Redesigning a minibinder against a Streptomyces SRPBCC family protein

Target, an SRPBCC family protein from Streptomyces: MAQTSDNRIAVESLLDYTALPAPTLIARAEAVFVTVADVDDLGLWLNELGGTVHRTSAGDGLELWTLLTLTPPSRRRGRVPVRVSVPVPAGELVMDYIRAAVAA

Starting binder: SKEIRIPIYARHNKVHKLFVKKLKKEKEQNGDLMSEEDIKDIDKQIKYFEEVIEKNEKKIAKLKAQ

Structure prediction before any mutation:
């Protein structure tokens, strides 16, 4: 519970000074999970924090694209893992601005 | 133009409806294994995507009424 609360505070603090979209925010001990409705919103997180994008099949013609990233370094806090996911149609084309970040 | 925007909104909603269906199925099938916090989190995700779907359906309806 204490680690979960610390992780939530770290990401909420990040959101206070960025324009990053976090329509759902689920804090856990191992990471903070954000689910967005649009690939462009995942792209905003990628552009701000970097990281790698993983694509997994979710069945029924659906894929889940997940950005694995970290909060920025902080003197008072370690970096918190953040996972940003977006549902997309299976076979969706990888746009140029995301392609370099997609895991091989 | 509305000829471009309507298909985009409809395609997004098809995906969002599939995702909502998947979340509801996961909750139904695995609910006994989920904590109260897990249930609250999945319900929050369902509610958010249902709101996005409704908003997009309203946008489509407005464009068609033009």

All structures and binding outcomes here were computed, and none was measured in an experiment.

Trial 1. Two swaps were made in the binder's second helix: lysine 44 to asparagine and phenylalanine 49 to tryptophan. Lys44 had grazed the target's Thr24, while Phe49 had rested on its Thr35, Ala37 and Pro87. The variant was predicted to bind far less avidly than the incumbent, at this point the starting design. No reliable bound arrangement emerged. Tryptophan may have been too bulky, but neither swap was tested alone.

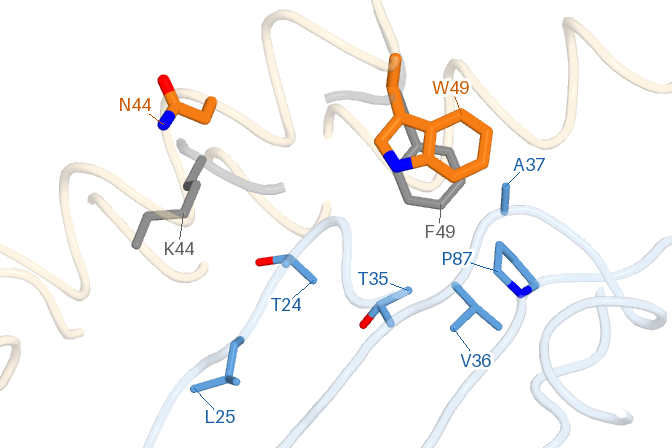
Phenylalanine 49 to tryptophan and lysine 44 to asparagine near the target's Thr24, Thr35, Ala37 and Pro87, with old side chains gray, new ones orange and target residues blue. Only one of the repeated predictions is pictured each time, with dashes for its possible hydrogen bonds; the description keeps to bonds found in a majority of the models.

Trial 2. Glutamate 37 to isoleucine replaced a second-helix residue that brushed the target's Ala27 and Arg28. The swap was computed to be binding-neutral and was not kept. Isoleucine made no lasting contact, suggesting that this position contributed little.

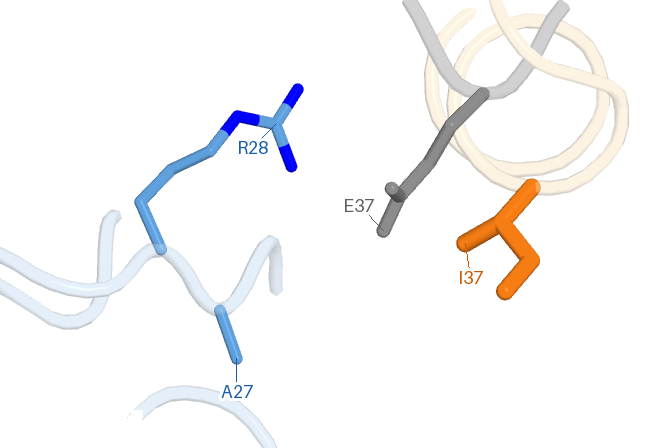
Glutamate 37 to isoleucine beside the target's Ala27 and Arg28.

Trial 3. Phenylalanine 19 to tyrosine added a hydroxyl to a first-helix ring lying against the target's Thr35 and Pro87. Expected binding was on par with the incumbent, which stayed. Tyrosine kept Pro87 and traded Thr35 for the target's Leu62, apparently an even exchange. The binder's Gln45 also lost its hydrogen bond to Thr35.

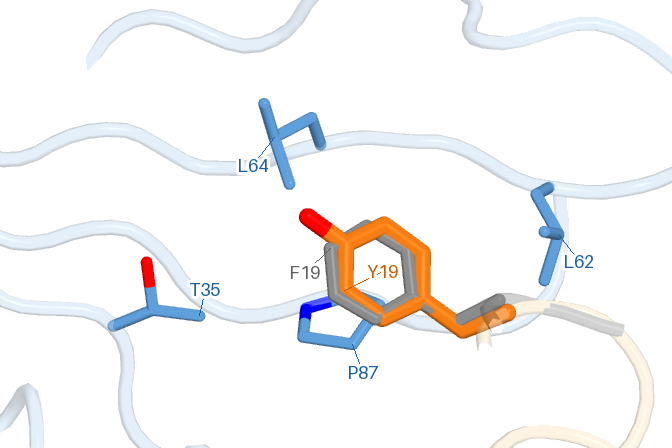
Phenylalanine 19 to tyrosine among the target's Thr35, Leu62, Leu64 and Pro87.

Trial 4. Glutamine 45 to phenylalanine altered a second-helix residue that lay on the target's Thr24 and Ile26 and hydrogen-bonded to its Thr35. Predicted binding worsened. The ring touched all three residues but made no hydrogen bond. Since trial 3 had lost that bond harmlessly, a rigid ring may simply have fitted these strands less well than flexible glutamine.

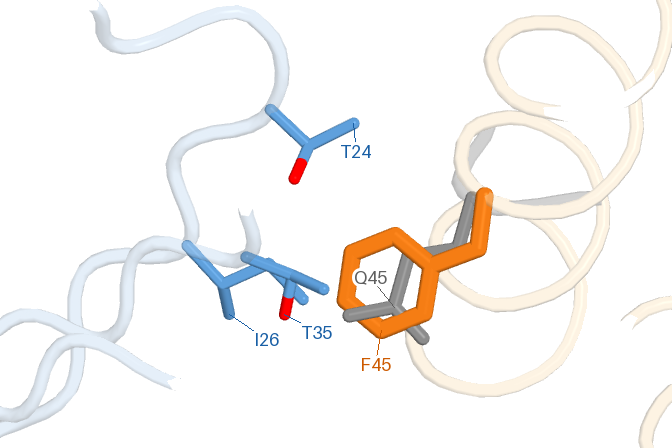
Glutamine 45 to phenylalanine against the target's Thr24, Ile26 and Thr35.

Trial 5. Phenylalanine 49 to proline removed the ring that met the target's Thr35, Ala37 and Pro87. The swap appeared severely detrimental to modelled binding, and no dependable complex was found. Proline lacks the backbone hydrogen that a helix needs, so it could have both distorted the second helix and left a gap at the interface.

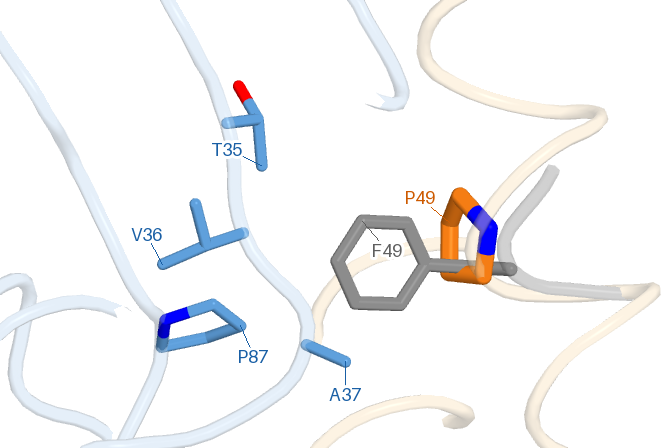
Phenylalanine 49 to proline near the target's Thr35, Val36, Ala37 and Pro87.

Trial 6. Phenylalanine 19 to tyrosine was paired with glutamine 45 to histidine. The old residues had shared the target's Thr35, with Phe19 also touching its Pro87 and Gln45 its Thr24 and Ile26. The binder's predicted hold loosened. Tyrosine sat as in trial 3, while histidine kept glutamine's neighbours and hydrogen-bonded to both threonines. Tyrosine alone had been neutral, so histidine was the likelier cause: even hydrogen bonds did not seem to make a ring suit position 45.

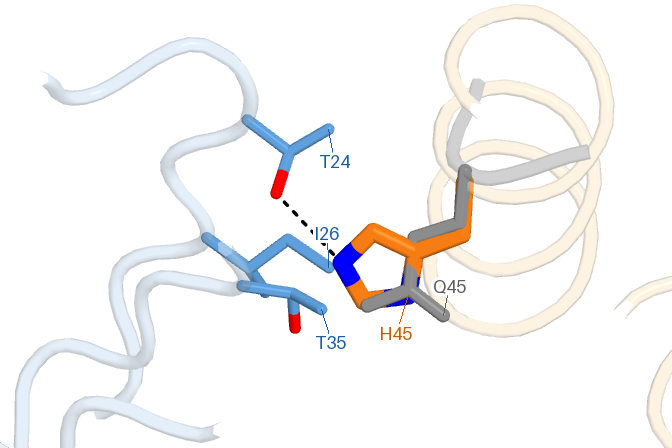
Glutamine 45 to histidine against the target's Thr24, Ile26 and Thr35.

Trial 7. Arginine 11 to histidine and phenylalanine 19 to arginine both altered the first helix. Arg11 had lain on the target's Pro89 and formed a salt bridge with its Glu92, while Phe19 had covered its Thr35 and Pro87. The variant was judged likely to bind much less avidly than the incumbent. It had no convincing docked position. Losing the salt bridge or pushing a charge into a nonpolar patch could each have been responsible.

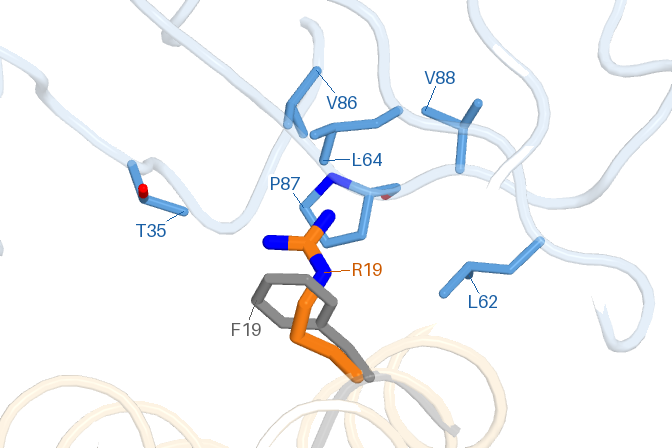
Phenylalanine 19 to arginine, overlaid on the earlier design's pose, near the target's Thr35, Leu62, Leu64 and Pro87.

Trial 8. Valine 15 to isoleucine enlarged a first-helix residue facing the target's Leu62, Pro87, Val88 and Pro89. In the model, this neither helped nor hindered binding, and the incumbent stayed. Isoleucine lost Leu62 but kept the others, while the binder's Lys22 gained a salt bridge to the target's Asp60. Extra bulk seemed to buy nothing.

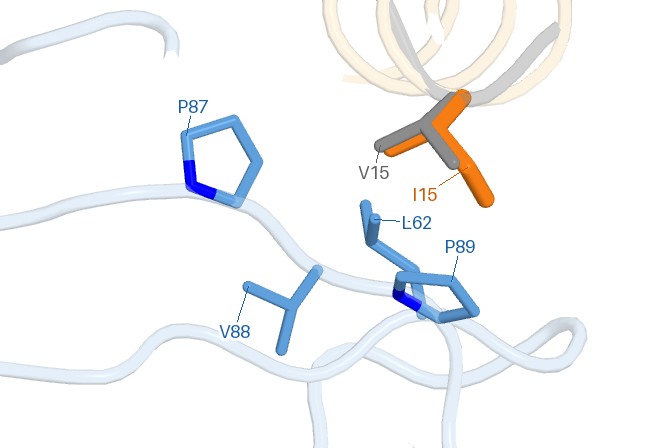
Valine 15 to isoleucine facing the target's Leu62, Pro87, Val88 and Pro89.

Trial 9. Tyrosine 48 to tryptophan enlarged a second-helix ring that touched the target's Pro23, Thr24 and Ala37. Much weaker binding than the incumbent's was expected. Tryptophan kept those contacts and added the target's Val36, but the binder's Phe49 came away from Ala37. The larger ring may have crowded the site, so touching more residues need not mean fitting better.

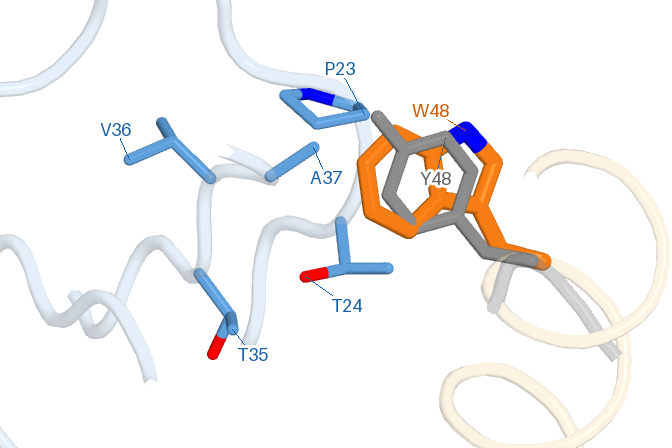
Tyrosine 48 to tryptophan beside the target's Pro23, Thr24, Val36 and Ala37.

Trial 10. Leucine 18 to valine accompanied phenylalanine 19 to isoleucine in the first helix. Leu18 had only skimmed the target's Asp60, and Phe19 had touched its Thr35 and Pro87. Computed binding held steady, and neither swap was kept. Valine reached the target's Leu62, while isoleucine retained only Pro87. Polar contacts elsewhere came and went, including a lost salt bridge from the binder's Asp38 to the target's Arg28. The gains and losses may have cancelled.

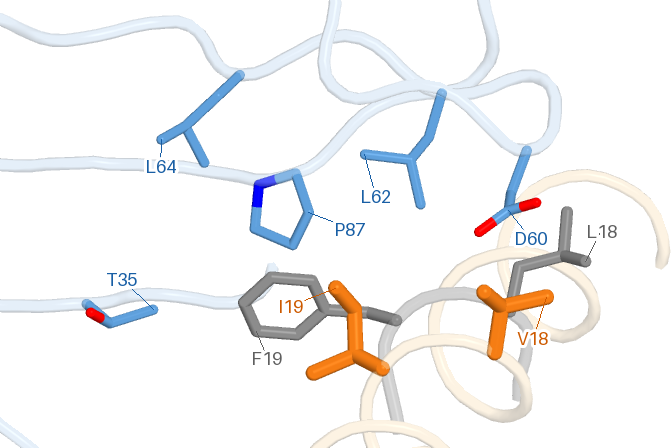
Leucine 18 to valine and phenylalanine 19 to isoleucine near the target's Thr35, Asp60, Leu62 and Pro87.

Trial 11. Valine 15 to glycine removed the side chain facing the target's Leu62, Pro87, Val88 and Pro89. The swap appeared strongly beneficial to predicted binding, and the variant became the incumbent. Glycine made only faint contact, but the binder's Lys14, Leu18 and Phe19 gained packing on the target's Pro89, Leu62 and Leu64, respectively. Glycine usually destabilizes helices, yet here it probably let the helix settle closer, where valine and isoleucine had both acted as spacers.

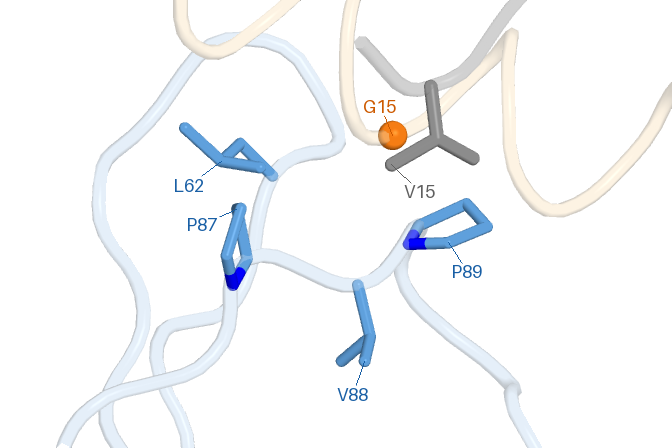
Valine 15 to glycine facing the target's Leu62, Pro87, Val88 and Pro89.

Trial 12. Leucine 18 to phenylalanine was combined with phenylalanine 49 to lysine. Leu18 had been resting on the target's Leu62, and Phe49 on its Thr35, Val36, Ala37 and Pro87. The modelled hold loosened sharply, with no trustworthy placement of the binder. Burying lysine's charge was a plausible cause, though a ring at position 18 might also have clashed.

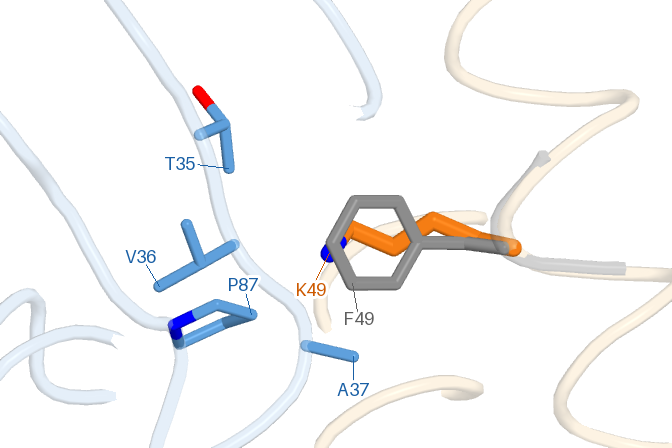
Phenylalanine 49 to lysine, overlaid on the earlier design's pose, near the target's Thr35, Val36, Ala37 and Pro87.

Trial 13. Asparagine 56 to tyrosine changed a second-helix residue that had no persistent target contact. The variant was predicted to bind more avidly than the incumbent and replaced it. Tyrosine hydrogen-bonded to Asp38 in a target loop, presumably because it could span a gap that asparagine could not. The binder's His12 also gained a hydrogen bond to the target's Glu92, while its Lys14 left the target's Pro89.

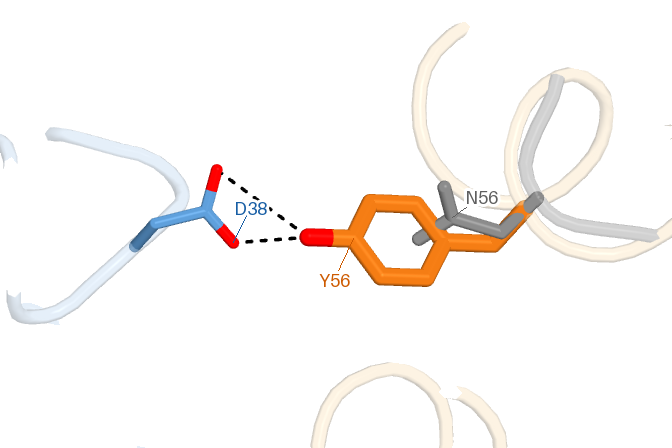
Asparagine 56 to tyrosine beside the target's Asp38.

Trial 14. Histidine 12 to threonine came with tyrosine 48 to valine. His12, in the first helix, had hydrogen-bonded to the target's Glu92, and Tyr48 had touched its Pro23, Thr24 and Ala37. Together the swaps helped computed binding, and both were carried forward. Threonine lay against the target's Asp38, and valine kept Pro23 and Thr24. The binder's Glu37 gained a salt bridge to the target's Arg28, while its Phe49 lost the target's Ala37 and Pro87 and its Gln45 lost the hydrogen bond to the target's Thr35. Less bulk at position 48 would fit the lesson of trial 9, but neither swap could be credited alone.

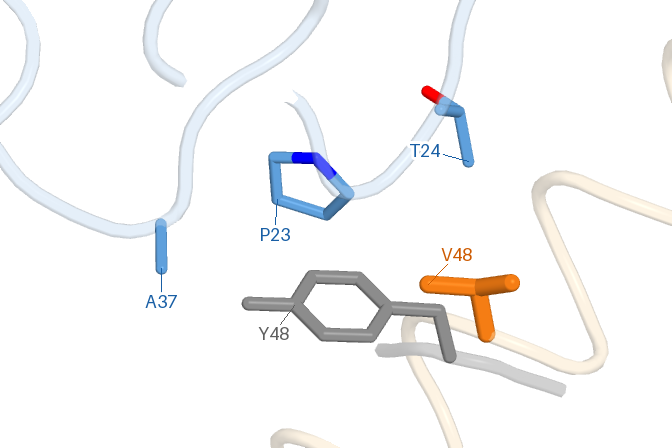
Tyrosine 48 to valine beside the target's Pro23, Thr24 and Ala37.

Trial 15. Glutamine 45 to leucine was joined by tyrosine 56 to arginine. Gln45 had been lying on the target's Thr24 and Ile26, with Tyr56 hydrogen-bonded to its Asp38. The variant was expected to show far weaker binding than the incumbent. Leucine added the target's Thr35 and arginine formed a salt bridge with Asp38, but the binder's Lys25 and Glu37 lost their bridges to the target's Asp60 and Arg28. These mixed changes did not clearly explain so large a drop.

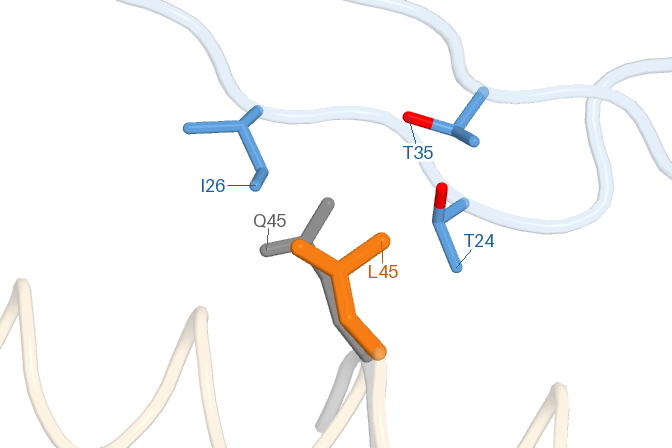
Glutamine 45 to leucine against the target's Thr24, Ile26 and Thr35.

Trial 16. Phenylalanine 19 to isoleucine was paired with aspartate 38 to glutamate in the second helix. Phe19 by then spanned the target's Thr35, Leu62, Leu64 and Pro87, and the binder's Asp38 formed a salt bridge with the target's Arg28. Predicted binding worsened greatly, and no credible complex remained. Isoleucine had been tolerated in trial 10, so the ring may have mattered more once Gly15 was present, or the longer glutamate may have fitted poorly.

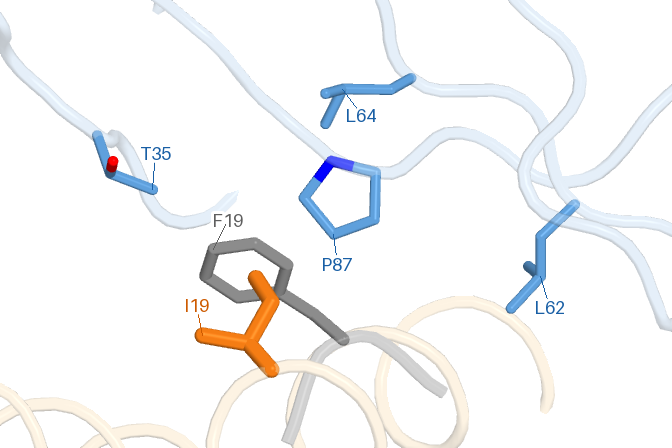
Phenylalanine 19 to isoleucine among the target's Thr35, Leu62, Leu64 and Pro87.

Trial 17. Aspartate 41 to asparagine neutralized a second-helix residue that touched the target's Ile26 and formed a salt bridge with its Arg28. The swap appeared inconsequential for modelled binding and was not kept. Asparagine retained Ile26, but its bridge to Arg28 disappeared, as did that of the binder's Glu37. The binder's Asp38 still paired with Arg28, which perhaps sufficed.

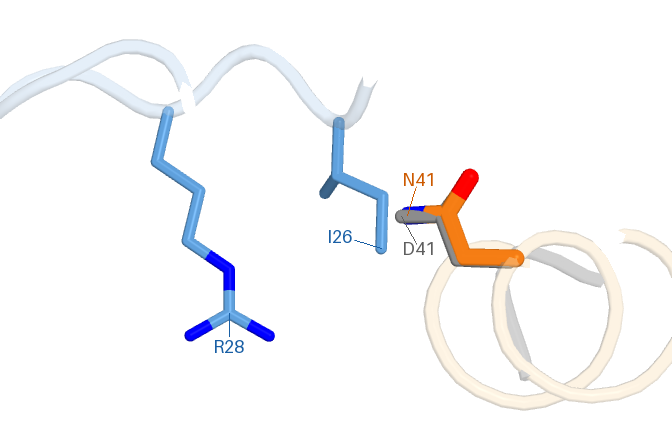
Aspartate 41 to asparagine beside the target's Ile26 and Arg28.

The best design came from trial 14 and carried Thr12, Gly15, Val48 and Tyr56. It was predicted to bind far better than the starting design, with a confidently modelled interface.

Final binder: SKEIRIPIYARTNKGHKLFVKKLKKEKEQNGDLMSEEDIKDIDKQIKVFEEVIEKYEKKIAKLKAQ

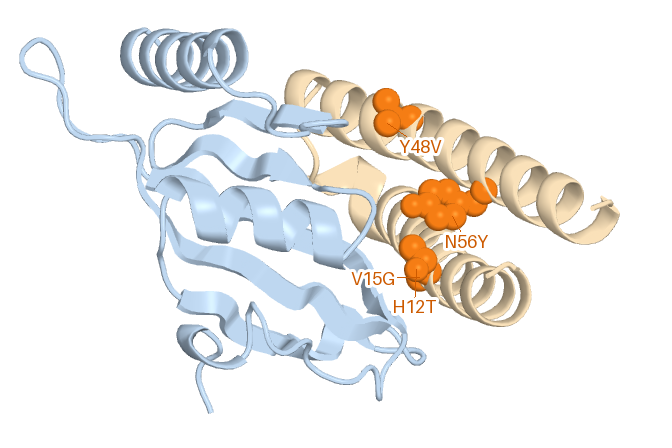
The whole final complex, with the target pale blue, the binder pale orange and side chains that differ from the start shown as orange spheres.

The predictions favored a close, largely nonpolar fit. On the binder's first helix, that meant glycine at position 15, with Leu18 and Phe19 covering the target's patch of Leu62, Leu64, Pro87 and Pro89. On the second, it meant flexible Gln45 over the target's Thr24 and Ile26, compact Val48 against its Pro23, and Phe49 on its Thr35 and Val36.

Around this core, the models favored tyrosine at binder position 56, reaching the target's Asp38. The best design also set Arg11 against the target's Glu92, Lys25 against its Asp60, and acidic residues against its Arg28, though the binder's charge at 41 seemed dispensable. The predictions argued against rings at 45, tryptophan at 48 and proline at 49. Less certainly, because those swaps came in pairs, they also disfavored tryptophan at 49 and positive charges at 19 or 49.